# Tuning a nanobody against a fungal SAM domain protein

The target is a SAM domain-containing protein from Rhizophagus irregularis, or possibly a single domain of it. Every structure here is a prediction, and every binding outcome is inferred from those structures, not measured.

Target sequence: MDLRKHIESWTSKELASFLKRQKLQVLHLEANDFSILNNKRITGSSFLHISKDDLRRSGLELGPIIEIYSLKEKIVSVINRIETNPSAEYEKDIIYYISN

Starting nanobody: QVQLVESGGGLVQAGDSLRVSCAGSGFTFSISGMGWFRQAPGKEREFVASINADGDTNYADSVRGRFTISRDNAESMMYLQMNSLKPEDTAVYYCAAPRWPYAARSSRDFYSYWGQGTQVTVSS

Residues are numbered sequentially along each chain, not by an antibody scheme. The nanobody starts with all three CDR loops on the target. In CDR3, W100, P101, Y102, R105 and F110 cover the target's N-terminal region, with W100 and P101 also reaching its C-terminal helix. CDR1 lies against target R21, K92, D93 and Y96, and D54 in CDR2 hydrogen-bonds to target S17. Each step makes substitutions in the parent, the best design so far, and is compared with it.

Step 1. R105K changes a CDR3 arginine that hydrogen-bonds to target S9 and forms a salt bridge with target E14. Predicted binding is essentially unchanged, so the parent stays. Lysine keeps the salt bridge and the bond to the S9 backbone, suggesting that either long, positive side chain can serve.

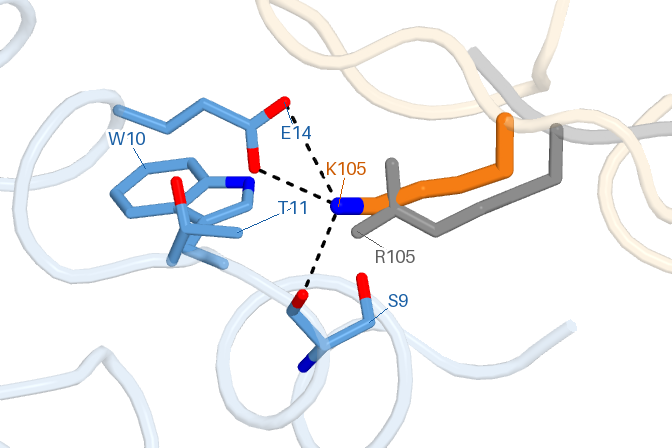
R105K beside target S9, W10, T11 and E14, with the old side chain gray, the new one orange and target residues blue. In every panel, a dashed line is a polar contact in that particular model; the discussion ignores those that don't recur across predictions.

Step 2. D54N removes the charge from the CDR2 aspartate bonded to target S17. The variant is predicted to bind about as well as the parent and is not kept. The amide preserves that hydrogen bond, while gains elsewhere in CDR2 and CDR3 may offset CDR1's lost contacts with target K92 and D93.

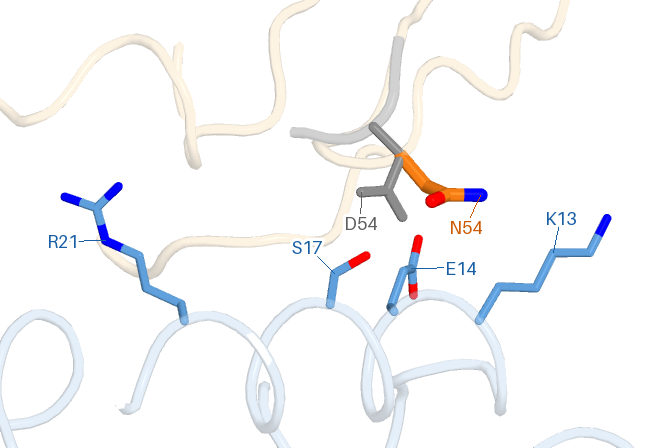
D54N with target K13, E14, S17 and R21.

Step 3. Y113D replaces a tyrosine at the end of CDR3 that only grazes target K92. Predicted binding holds level, and the parent is retained. The aspartate finds no stable partner, and binder S32 loses its hydrogen bond to K92. Placing an acid near a lysine does not guarantee a salt bridge.

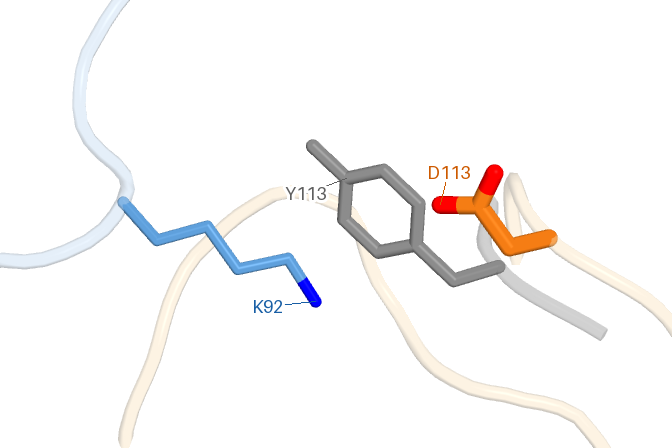
Y113D with target K92.

Step 4. F27L shrinks a CDR1 phenylalanine resting against target K92. Predicted binding is about the same, leaving the parent in place. Leucine makes no lasting target contact, and binder T28 and S32 lose their hydrogen bonds to target D93 and K92. This edge of the interface apparently contributes little.

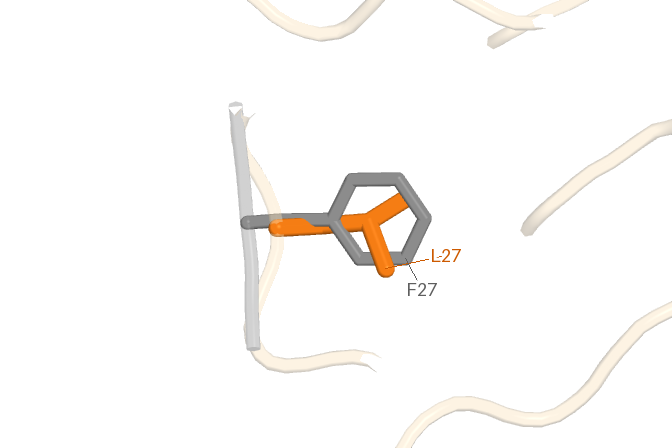
F27L, with the old binder laid onto the new pose and no target residue near enough to draw.

Step 5. W100V alters the CDR3 tryptophan that lies against target D2, L3, H6 and I94 and hydrogen-bonds to M1 and H6. The variant is predicted to bind far worse and is dropped. It has no reliable docked position. Valine is probably too small to span the surface the rings cover.

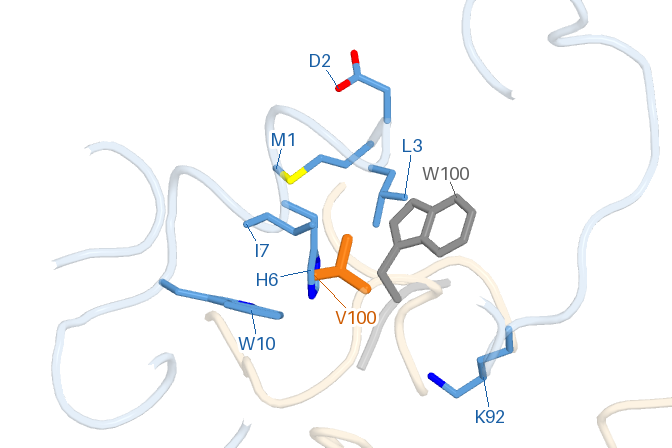
W100V laid onto the parent's pose, with target residues including M1, D2, L3 and H6.

Step 6. I31Y puts an aromatic ring in place of a CDR1 isoleucine touching target R21 and Y96. Predicted binding shows little change, and the parent stands. Tyrosine touches the same two residues, so there seems to be room for extra bulk but no reward for it.

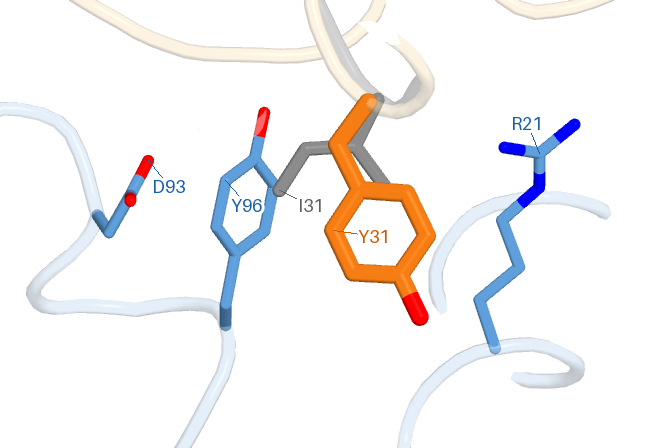
I31Y with target R21, D93 and Y96.

Step 7. W100Y+R105K changes both the tryptophan lying over target D2, L3 and H6 and the arginine held by target S9 and E14. The pair is predicted to boost binding and becomes the parent. Y100 keeps those three contacts, adds target K92 and I95, and hydrogen-bonds to target E89. K105 holds S9 but lacks the E14 salt bridge. Elsewhere, binder D54 meets target K13, and binder F27 and T28 lose their contacts. A ring tipped with a hydroxyl plausibly suits this partly acidic patch. R105K alone was neutral, which points toward the tyrosine, but W100Y was never tried alone and the two may act together.

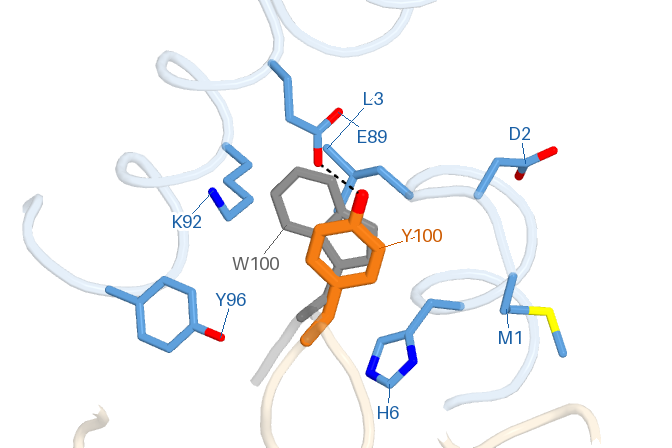
W100Y with target residues including D2, L3, H6, E89 and K92.

Step 8. P98R+Y100N replaces two CDR3 residues, a proline against target H6 and the tyrosine reaching from target L3 and H6 to I95. Predicted binding is sharply reduced, so both are discarded. No dependable complex emerges. Losing the ring could leave a gap, and losing the proline could loosen the loop, but the effects cannot be separated.

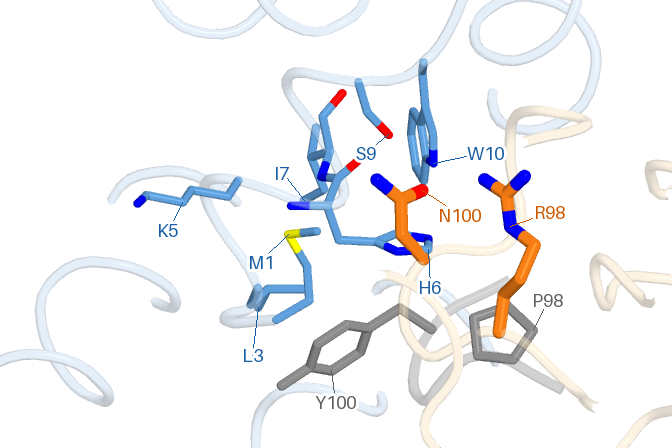
P98R+Y100N laid onto the parent's pose, with target residues including L3, H6, S9 and W10.

Step 9. D54N is now made in the new parent, where the aspartate touches target K13 as well as bonding to S17. It is predicted to diminish binding greatly and is rejected. The model cannot place the variant with confidence. The negative charge may matter more now that it lies against K13, though the contacts do not fully explain the contrast with step 2. A substitution tolerated in one parent can be costly in another.

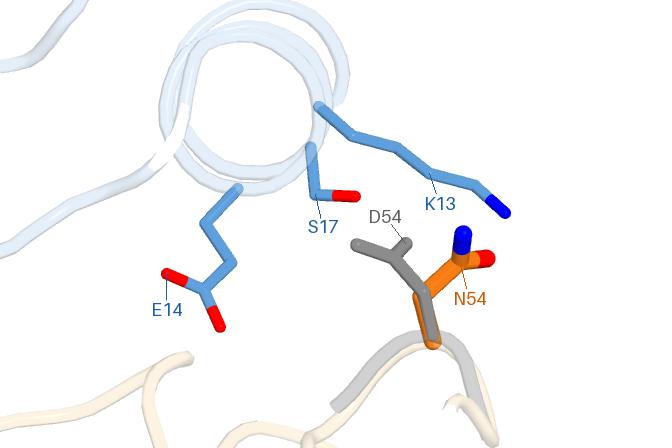
D54N laid onto the parent's pose, with target K13, E14 and S17.

Step 10. Y102H swaps a CDR3 tyrosine nestled against target W10, S17 and F18. The variant is predicted to bind worse, and the tyrosine stays. Histidine still touches W10 and F18 and gains a hydrogen bond to target R21, which also forms a salt bridge with binder D54. However, the ring's S17 contact goes, along with CDR2 packing on target K13 and E14 and the bond from binder P101 to W10. The smaller, more polar ring probably fills this aromatic site less well.

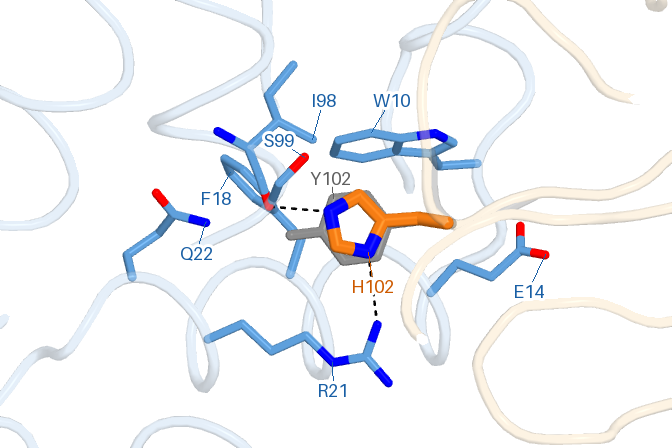
Y102H with target residues including W10, F18 and R21.

Step 11. P101L replaces a CDR3 proline that touches target I95 and Y96 while its backbone hydrogen-bonds to target H6 and W10. Predicted binding falls steeply, and the variant is set aside. Its placement is too uncertain to read contacts from. Proline's rigid ring likely holds the backbone in shape for those bonds, which leucine's hydrophobicity cannot do.

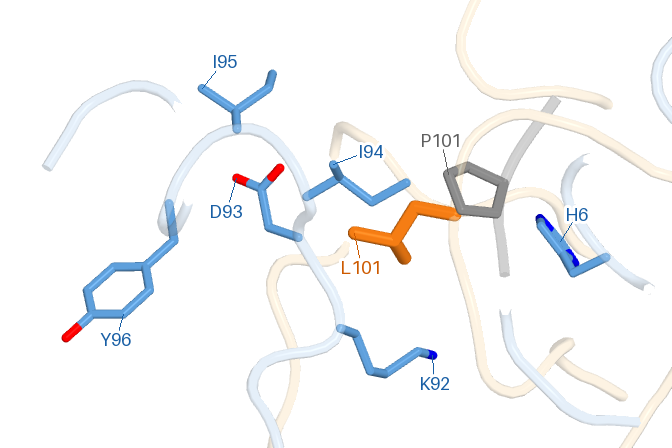
P101L with target residues including H6, I95 and Y96.

Step 12. I31V trims one carbon from the CDR1 isoleucine against target R21 and Y96. Predicted binding is improved, and V31 is carried forward. Valine keeps R21 and trades Y96 for target S99. The target's C-terminal helix also meets CDR3 differently: binder Y100 bonds to E91 instead of E89, P101 moves from I95 to I98, and R99 picks up I95. The shorter side chain may let this helix settle more snugly, although tyrosine's neutral result shows that size is not the whole explanation.

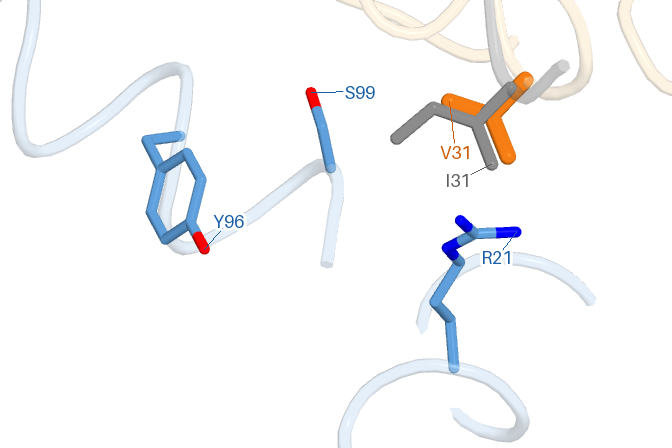
I31V with target R21, Y96 and S99.

Step 13. P101F+Y102P changes neighbors in CDR3. The proline bonds to target H6 and W10 and touches I98 and S99, while the tyrosine contacts W10, S17 and F18 and bonds to the I98 backbone. The variant is predicted to bind much worse and goes no further. It yields no trustworthy pose. Moving the proline probably distorts the loop while removing a well-placed ring. Both positions have proved sensitive alone, so neither can be singled out.

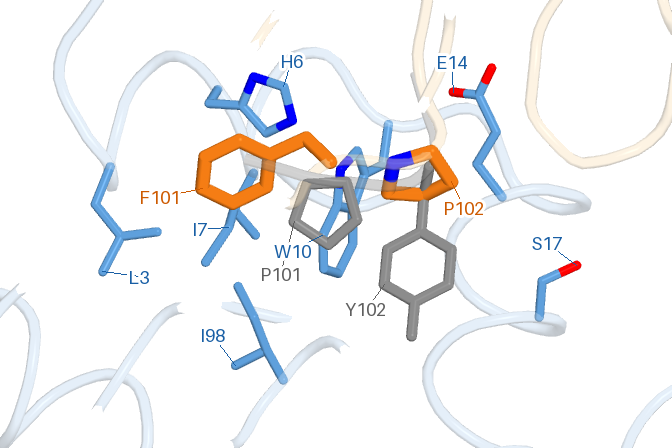
P101F+Y102P laid onto the parent's pose, with target residues including H6, W10, S17 and I98.

Step 14. S30D adds a negative charge at a CDR1 serine that just brushes target R21. The variant is predicted to bind better and takes over as parent. D30 forms a salt bridge with R21. Binder T28 also gains contact with target S99, and binder K105 now pairs with target E14. Unlike the aspartate in step 3, this one reaches its positive partner, which probably explains the gain.

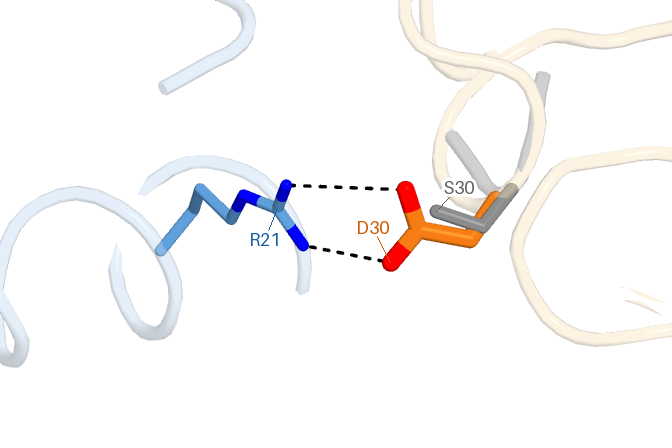
S30D with target R21.

Step 15. Y100R replaces the tyrosine that contacts target D2, L3, H6, E91 and I95 and hydrogen-bonds to H6 and E91. Predicted binding is greatly reduced, so the parent is kept. No convincing binding mode is found. Despite the nearby acids, a flexible, charged chain seems a poor stand-in for a flat ring.

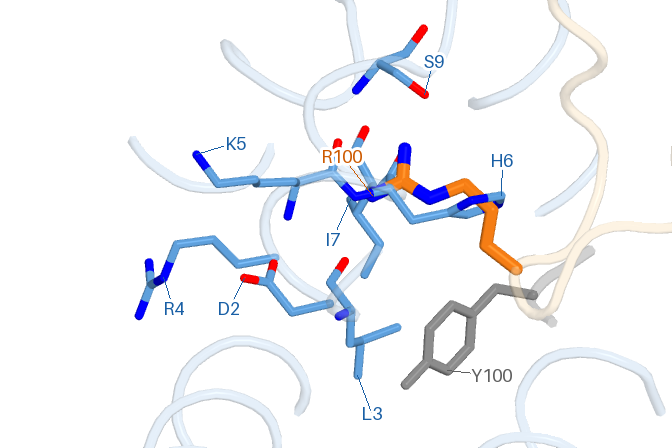
Y100R laid onto the parent's pose, with target residues including D2, L3 and H6.

Step 16. Y100I puts a branched aliphatic residue in place of that same ring, between target L3, H6 and I95. The substitution is predicted to diminish binding severely and is not adopted. Again the docking is unreliable. Together with valine's result, this suggests that hydrophobicity is not enough without an aromatic ring's breadth and reach.

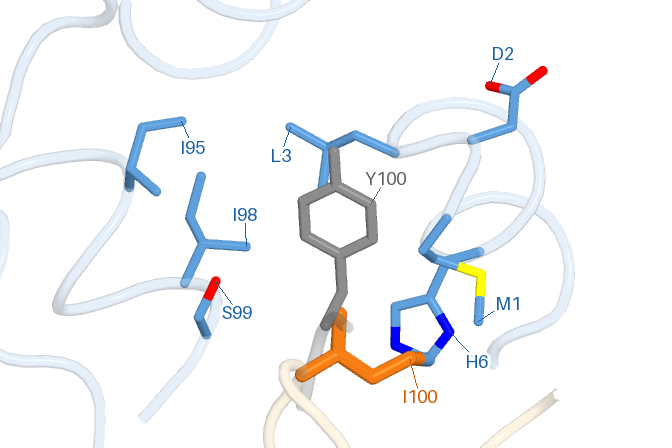
Y100I with target residues including L3, H6, I95 and I98.

The best design is the one from step 14, carrying S30D+I31V+W100Y+R105K. It is predicted to bind far better than the starting nanobody, and its interface is modelled with confidence.

Final nanobody: QVQLVESGGGLVQAGDSLRVSCAGSGFTFDVSGMGWFRQAPGKEREFVASINADGDTNYADSVRGRFTISRDNAESMMYLQMNSLKPEDTAVYYCAAPRYPYAAKSSRDFYSYWGQGTQVTVSS

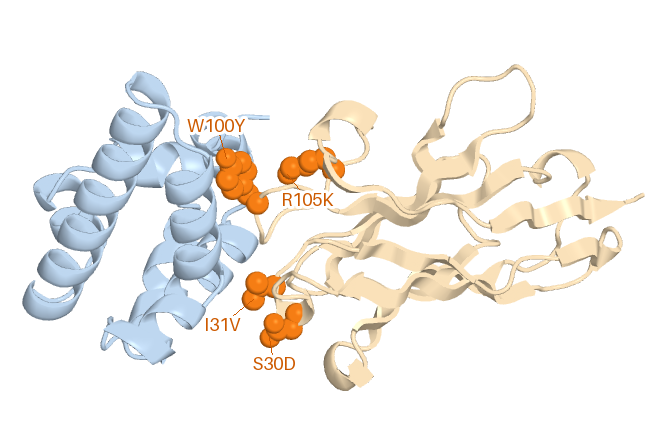
The final complex, with the target pale blue, the binder pale orange and the side chains that differ from the start as orange spheres.

Against this target, the predictions favor a CDR3 core with an aromatic residue at binder position 100, preferably tyrosine, over target L3, H6 and I95 and bonded to E91. They favor proline at 101, with its backbone bonded to target H6 and W10, and tyrosine at 102 against target W10 and F18. Around this core, they favor complementary charges on the binder: D30 for target R21, D54 and D56 near target K13, and lysine or arginine at 105 for target E14. A compact valine suits position 31, while positions 27 and 113 appear to matter little. The predictions argue against non-aromatic residues at 100, replacing P101, shrinking the ring at 102, and neutralizing D54 once it lies against K13.